Changes to a nanobody modelled against Blattabacterium FolC

The target was the bifunctional protein FolC from Blattabacterium sp., of which the sequence used may represent a single domain. The site comprised a helical face, a neighbouring strand and adjoining loops. All structures and binding effects reported here were model predictions, not experimental findings.

Target sequence: MVNKQLKKESYEKLHLVLGFVREKKVDKLLKHFPVESFYYFCQPNIDRKYSIYDLIILINKLFKNRDRINFYPSVIKAFLYAKSKASKNDLILISGSTFVVSEILLYYKNFFLTFE

Starting binder, a 122-residue nanobody: QVQLQESGGGLVQAGGSLRLSCAASGTISKDDLTGWYRQAPGKERELVAGISRSGTATYADSVKGRFTISRDNAKNTVYLQMNSLKPEDTAVYYCAVIRVGDGPGGESTYYWGQGTQVTVSS

Here is the predicted structure of the unmutated complex.
Amino acid sequence: MVNKQLKKESYEKLHLVLGFVREKKVDKLLKHFPVESFYYFCQPNIDRKYSIYDLIILINKLFKNRDRINFYPSVIKAFLYAKSKASKNDLILISGSTFVVSEILLYYKNFFLTFE
Amino acid sequence: QVQLQESGGGLVQAGGSLRLSCAASGTISKDDLTGWYRQAPGKERELVAGISRSGTATYADSVKGRFTISRDNAKNTVYLQMNSLKPEDTAVYYCAVIRVGDGPGGESTYYWGQGTQVTVSS
């Protein structure tokens, strides 16, 4: 499903910010994303997180070419790096867990409050 | 800084066993991940076995039940016991240490050894 949706989108490069909860079947989920994507793996700040320490080992088992894969201990670090690497015509997809999306939204809310 | 040195490689008959050792210079913390990778001619380097912070081992499907990874923190050493070796296991084997979030951009950093050759004859 995600792969079909991505094939419909017009973009040059795909940047994937991915963090998971502990129960997620990560290997099955990753089959739906293009192999040539740029991956920014992280862990959400919740007790049920799939720890980045365990995820690194799983991902290194699944991906032989590590050139497009990075691991971050926090959602915000992974997201900010994806933004910094993405060009005008690239797509950034935030997925794996709704907690990842929530952390990014909260970050922007707090950012505006700080500057006011 | 971590420097890694592999040993224990060599030539072995199919069905035989080898034990690889990886000695680390410098401190390996409890939070560092350790693992063994291999690279056969013409192929990309692949994970063979990894050991998590909690001590949980993960293996490539091709080596499950035959290889065992272990870590001796007192000796600052990681081991790979390889049993029932097959010609397909022939490769240069690399020890790795992974530090989470230690890179200049906040990414994780890999430290690699020089590699040790394992050759399995039929």

Residues were numbered sequentially along each chain, without an antibody numbering scheme. Initially, the binder's CDR1 and CDR2 loops lay against the target helix bearing Y53, I56 and I57, CDR3 met the target strand at F71 and Y72, and the framework reached target N60, K61, K64 and R66. Changes always refer to the binder, and each round was made on and compared with the best design so far, called the parent.

Round 1 tested R53L in CDR2, where the arginine had packed against target Y53. Put simply, the change was predicted to make the binder stick less tightly. No reliable pose emerged, and the parent was kept. Leucine may have been too short to replace arginine's contact with the tyrosine ring in this arrangement.

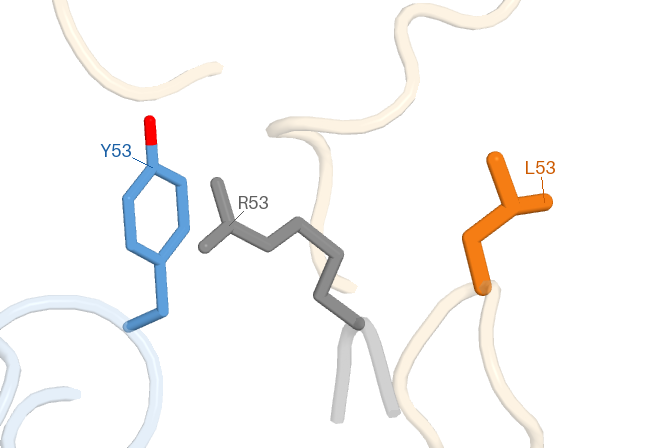
R53L near target Y53, with the variant laid onto the earlier pose; in close-ups the old side chain is gray, the new one orange and target residues blue. Here and below, any dashes link polar atoms that lie close in one sampled model; a bond that most other predictions lack is treated as absent in the text.

Round 2 combined T58Y in CDR2 with V100Y, E107Y and S108W in CDR3. T58 had rested on target I57, V100 on Y53 and P73, and E107 on Y72, while S108 had hydrogen-bonded to the F71 backbone. With these changes included, the binder was expected to fall far short of the parent. It could not be placed confidently and was dropped. So many large rings may have crowded the interface, although none could be blamed individually.

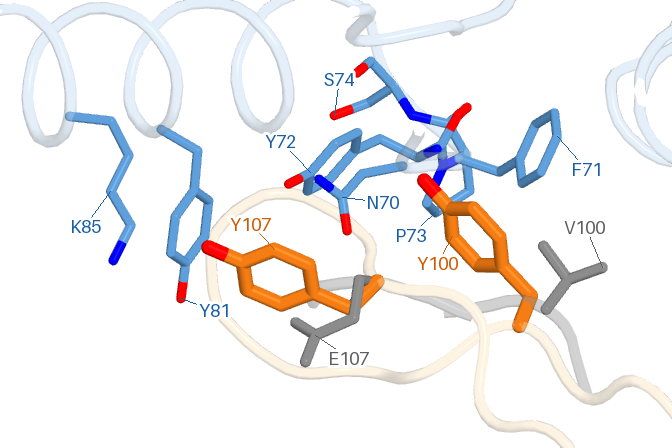
V100Y and E107Y near target F71, Y72, P73 and Y81, with the variant laid onto the earlier pose.

Round 3 paired I51F in CDR2 with G106L in CDR3. I51 had only grazed target I57, and G106 had lightly brushed F71, Y72 and P73. Predicted binding after the pair was greatly reduced, and neither was retained. The pose was uncertain. Added bulk or the loss of glycine's flexibility could have disturbed the loops.

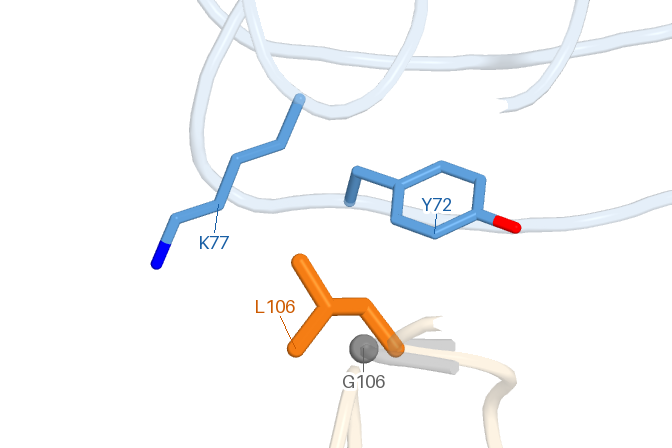
G106L beside target Y72 and K77.

Round 4 introduced G105Y and Y110R in CDR3. G105 had made marginal contact with target Y72 and Y81, whereas Y110 had hydrogen-bonded to N60 and packed against R66. With both changes, the modelled binder held the target far less firmly. It had no dependable pose and was set aside. An arginine near target R66 might have been repelled, but the glycine replacement could also have been responsible.

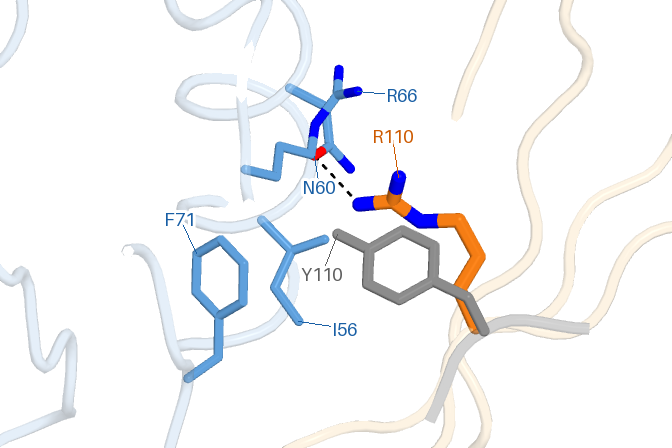
Y110R among target I56, N60, R66 and F71.

Round 5 tested E107Q, at the CDR3 glutamate that lay against target Y72. The change seemed to enhance predicted affinity, and the variant became the parent. Glutamine preserved the Y72 contact, and neighbouring binder S108 gained packing against target F71. Because the two side chains are similar in size, the likely benefit was removal of a charge that had no salt-bridge partner and sat on an aromatic surface.

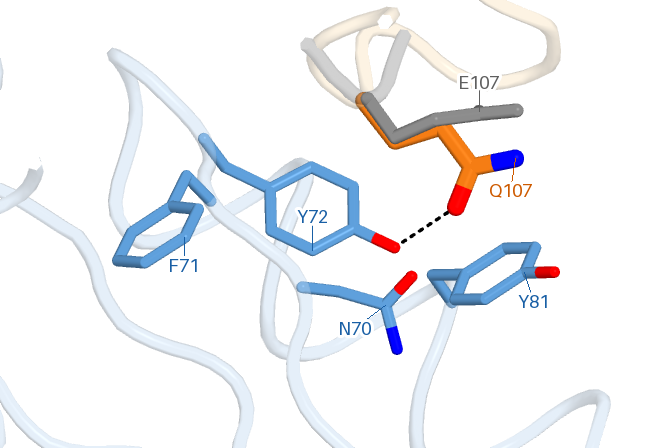
E107Q beside target N70, F71, Y72 and Y81.

Round 6 made S52T and T58A in CDR2. S52 had been at the edge of contact with target D54 and I57, and T58 had packed on I57. In short, the pair was predicted to make the binder stick much less tightly, and it was discarded. Without a credible pose, the effect of adding a branch at position 52 could not be separated from that of trimming position 58.

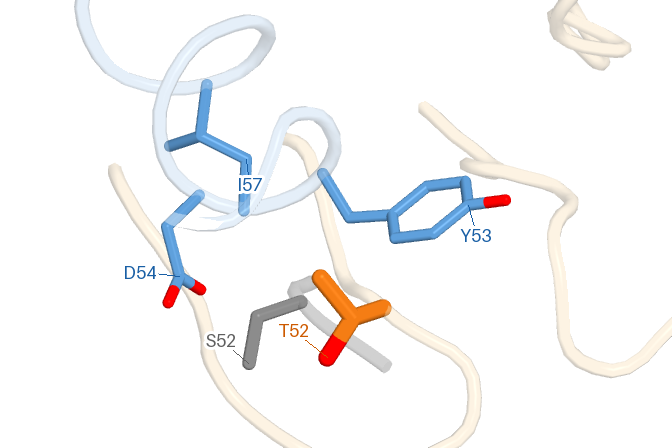
S52T near target Y53, D54 and I57.

Round 7 combined L33F in CDR1 with S54D in CDR2. L33 had packed against target Y53 and I56, while S54 had no consistent contact. A binder carrying both was expected to underperform the parent by a wide margin, so the parent stood. No pose was well supported, leaving it unclear whether the larger ring or the new negative charge was at fault.

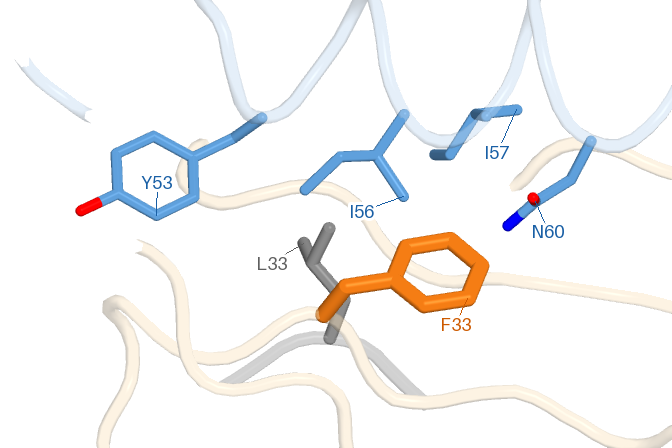
L33F facing target Y53, I56, I57 and N60.

Round 8 brought together S52Y and R53Y in CDR2 with I98Q and S108A in CDR3. Binder S52 had skimmed target D54 and I57, R53 had lain on target Y53, and I98 on I56. S108 had both packed against F71 and hydrogen-bonded to its backbone. Computed binding afterwards was sharply reduced, and the set was rejected. The binder's placement was unresolved. Losing a nonpolar contact at 98 and the hydroxyl at 108 were plausible costs, as was crowding in CDR2.

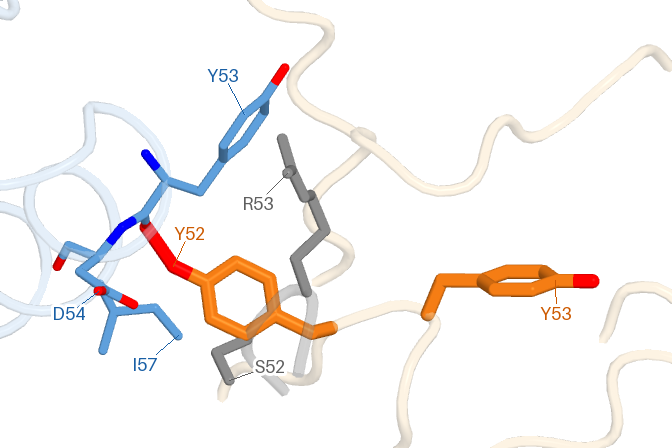
S52Y and R53Y near target Y53, D54 and I57.

Round 9 tested L33F alone, replacing the leucine that contacted target Y53 and I56. With this change, the binder was predicted to hold the target much less firmly, and it was not kept. Phenylalanine packed on I56 and I57 but no longer on Y53. Binder E46 lost its salt bridge to target K64, and binder Y59 and D61 lost their polar bonds to target K61. With these neighbours, the ring apparently could not be accommodated without loosening contacts elsewhere.

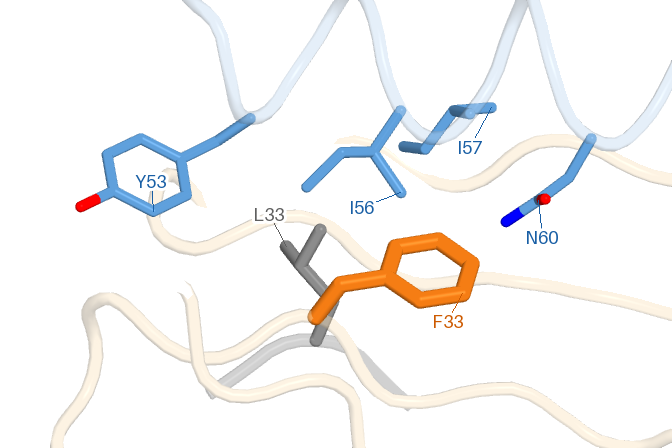
L33F against target Y53, I56, I57 and N60.

Round 10 paired R53L with P104D in CDR3. The arginine had packed on target Y53, and the proline had no lasting contact. Together they seemed to leave predicted affinity intact, and the parent remained. Neither new residue engaged the target steadily, but the pose shifted. Binder D31 gained contacts with target Y53 and P73, and Y37 packed on N60, while binder E46 lost its salt bridge and L47 left N60 and K61. These gains and losses may have offset each other.

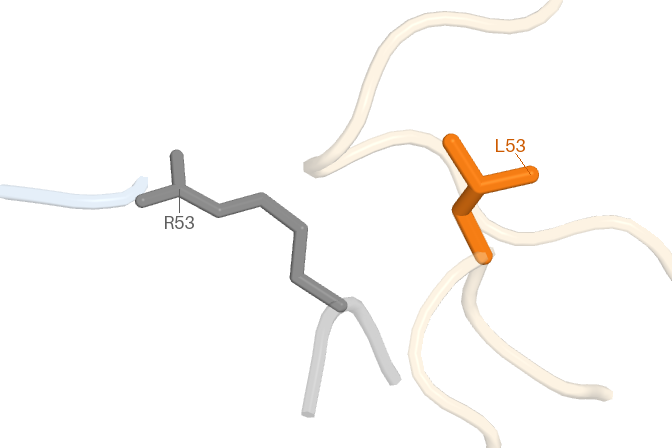
R53L, with the old binder laid onto the new pose and no target residue close enough to be drawn.

Round 11 tested V100L, at the CDR3 valine that sat against target Y53 and P73. Put simply, the modelled binder stuck far less tightly, and the change was dropped. No convincing pose was found. The longer side chain may not have fitted while the surrounding binder residues stayed as they were.

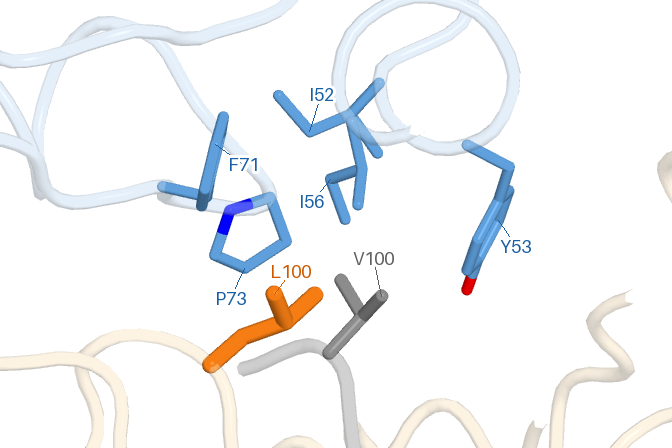
V100L among target I52, Y53, I56, F71 and P73.

Round 12 combined L33F, T58A, V100L and S108T. L33 had contacted target Y53 and I56, T58 had contacted I57, V100 had lain on Y53 and P73, and S108 had packed and hydrogen-bonded at F71. With all four included, the binder was expected to outbind the parent by a wide margin, and it became the new parent.

The pose shifted. F33 packed on target Y53 and I56, A58 on Y53 and I57, and L100 reached I52, F71 and P73. T108 kept a hydrogen bond to the F71 backbone and added packing and a backbone hydrogen bond with N70. Binder L47 moved from target K61 onto I56 and I57, while binder R53 left target Y53 and the E46 salt bridge was lost. Since L33F and V100L had each been very unfavourable alone, the changes probably worked jointly, perhaps because a smaller residue at 58 and a new grip on the strand let the larger side chains settle. None could be credited separately.

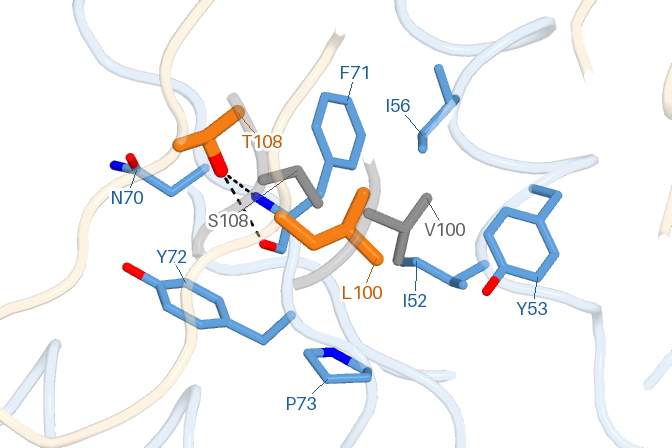
V100L and S108T beside target I52, N70, F71 and P73.

Round 13 applied R53L to this parent, in which the arginine had no steady target contact. Predicted binding was essentially unchanged, and arginine was retained. Leucine also stayed clear of the target. The contrast with round 1 suggested that this position mattered only when the pose relied on its contact with target Y53.

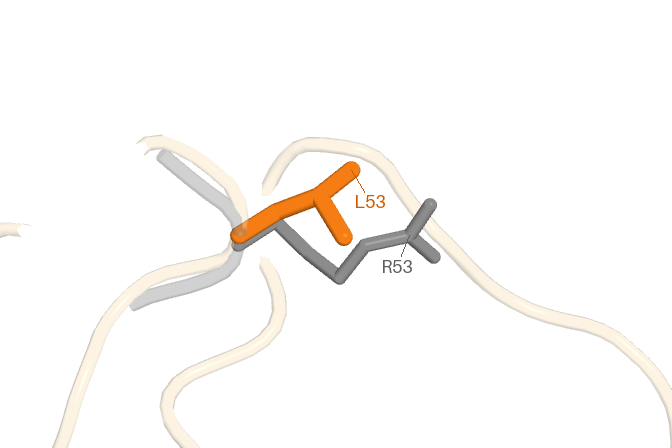
R53L, with no target residue near enough to be drawn.

Round 14 made F33W in CDR1 and G101L, G103E and P104M in CDR3. F33 had packed on target Y53 and I56, G101 had formed a backbone-to-backbone hydrogen bond with F71, and G103 and P104 had no regular contact. With these changes, the binder held the target far less firmly in the model, and the parent was kept. W33 added contact with I57, M104 packed on L80, and E103 grazed K77, but L101 only brushed the strand and no longer bonded to F71. Losing that bond may have outweighed the extra packing, although it was not tested in isolation.

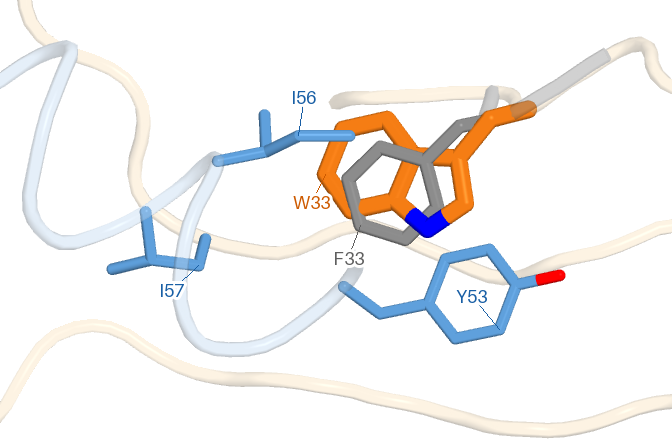
F33W against target Y53, I56 and I57.

Round 15 paired S29Y in CDR1 with Q107G in CDR3. S29 had no stable contact, and Q107 by then packed on target Y81. The pair seemed to enhance predicted affinity and was carried forward. Y29 did not engage the target, and G107 only skimmed N70, Y72 and Y81. Elsewhere, binder D31 gained a backbone hydrogen bond with target Y53 and packing on P73, and F33 reached I57, while D102 stopped packing on K77. The benefit was probably indirect, through better seating of CDR1, and could have come from either change.

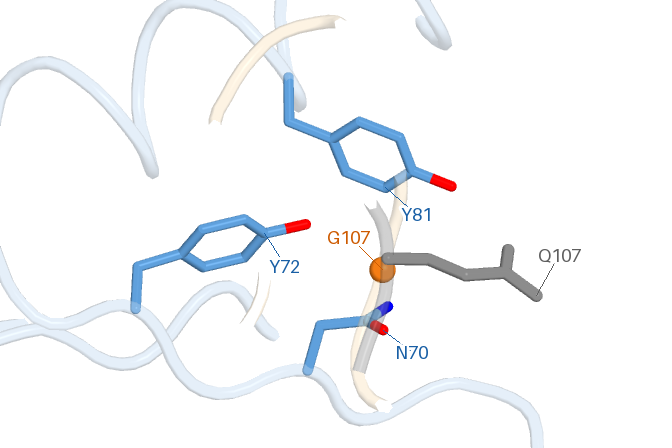
Q107G near target N70, Y72 and Y81.

Round 16 tested P104S, at a CDR3 proline that now rested on target L80. The binder was predicted to stick about as tightly as before, and proline stayed. Serine made no steady contact, and binder D102 lost its salt bridge with target K77. These contacts at the loop tip therefore appeared to contribute little.

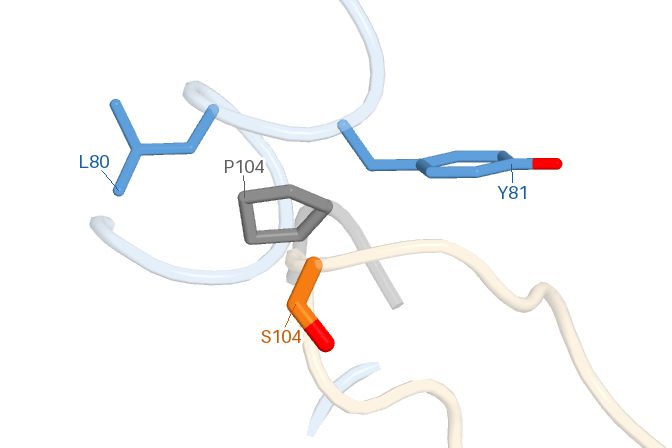
P104S near target L80 and Y81.

Round 17 tested F33I, where the ring had covered target Y53, I56 and I57. With isoleucine included, the binder was expected to trail the parent badly, and the change was rejected. I33 touched the same residues, but the pose moved. Binder D31 traded its hydrogen bond with Y53 and its P73 contact for packing on Y53, and Y37 stopped packing on N60. Renewed framework contacts with target K61 and K64 did not compensate. The flat ring probably positioned this version of the binder in a way that a branched side chain could not.

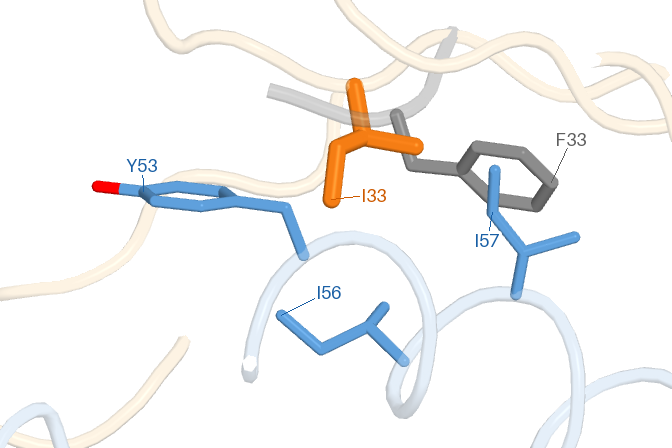
F33I against target Y53, I56 and I57, with the old binder laid onto the new pose.

Round 18 combined D31I in CDR1 with Y59F in CDR2. D31 had made the backbone hydrogen bond with target Y53 and packed on P73, while Y59 had scarcely reached I57. Modelled binding after the pair was much reduced, and the parent stood. I31 had no steady contact, and F59 merely grazed K61. Binder F33 and T56 lost target Y53, and L47 lost I56, although Y110 gained packing on R66. Disruption around Y53 was the likely cost, with the share of each change unknown.

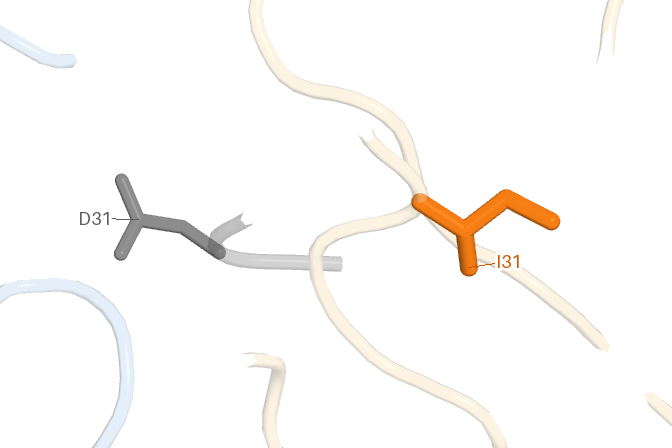
D31I, with the old binder laid onto the new pose and no target residue within drawing range.

Round 19 tested I98F in CDR3, where the isoleucine only lightly touched target I56. With phenylalanine, the binder was predicted to hold the target far less firmly, and the change was discarded. No trustworthy pose remained. The slight original contact may not have meant that there was room for a ring.

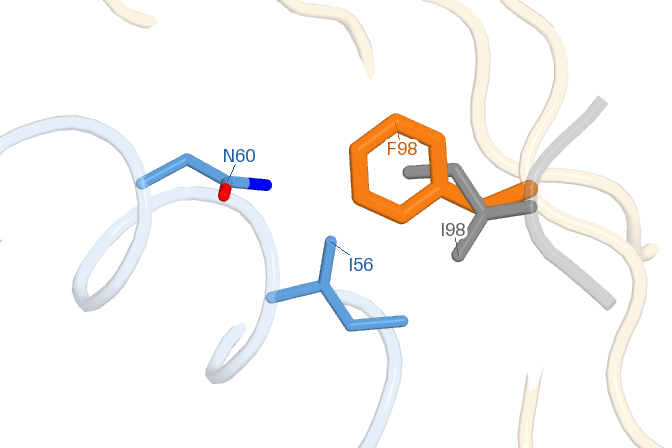
I98F near target I56 and N60.

The best design overall came from round 15 and differed from the start by S29Y, L33F, T58A, V100L, E107G and S108T. Its predicted binding was far better than that of the starting binder, and its interface was modelled with confidence.

Final sequence: QVQLQESGGGLVQAGGSLRLSCAASGTIYKDDFTGWYRQAPGKERELVAGISRSGTAAYADSVKGRFTISRDNAKNTVYLQMNSLKPEDTAVYYCAVIRLGDGPGGGTTYYWGQGTQVTVSS

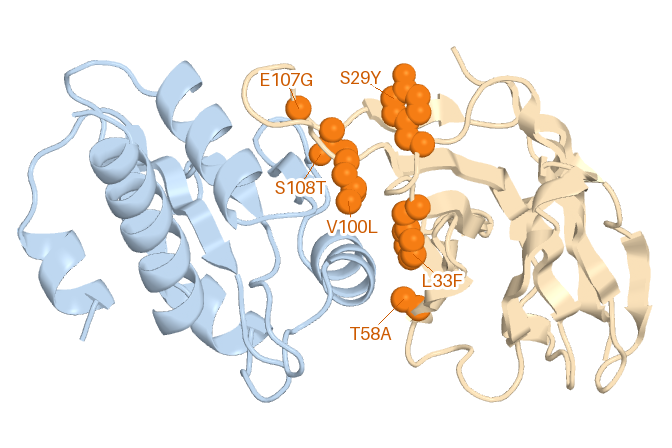
The whole final complex, with the target pale blue, the binder pale orange and side chains that differ from the start shown as orange spheres.

Overall, the predictions favoured close nonpolar coverage of target Y53, I56 and I57, supplied by phenylalanine at binder position 33, leucine at 47 and a small alanine at 58. Leucine at 100 met target I52 and the F71 to P73 stretch. The residues at 33, 58 and 100 were favoured as a set with threonine at 108, which joined G101 in hydrogen bonding along the strand at target N70 and F71. Binder D31 supported the contact with Y53 and P73, Y37 hydrogen-bonded to N60, and E44 paired with target K64. Position 107 did better uncharged, as glutamine or, alongside Y29, glycine, whereas 53 and 104 tolerated substitution in the later pose. The predictions argued against isoleucine at 33, a ring at 98, enlarging 33 or 100 without the accompanying changes, and sets that replaced D31 or put bulky residues in place of the CDR3 glycines.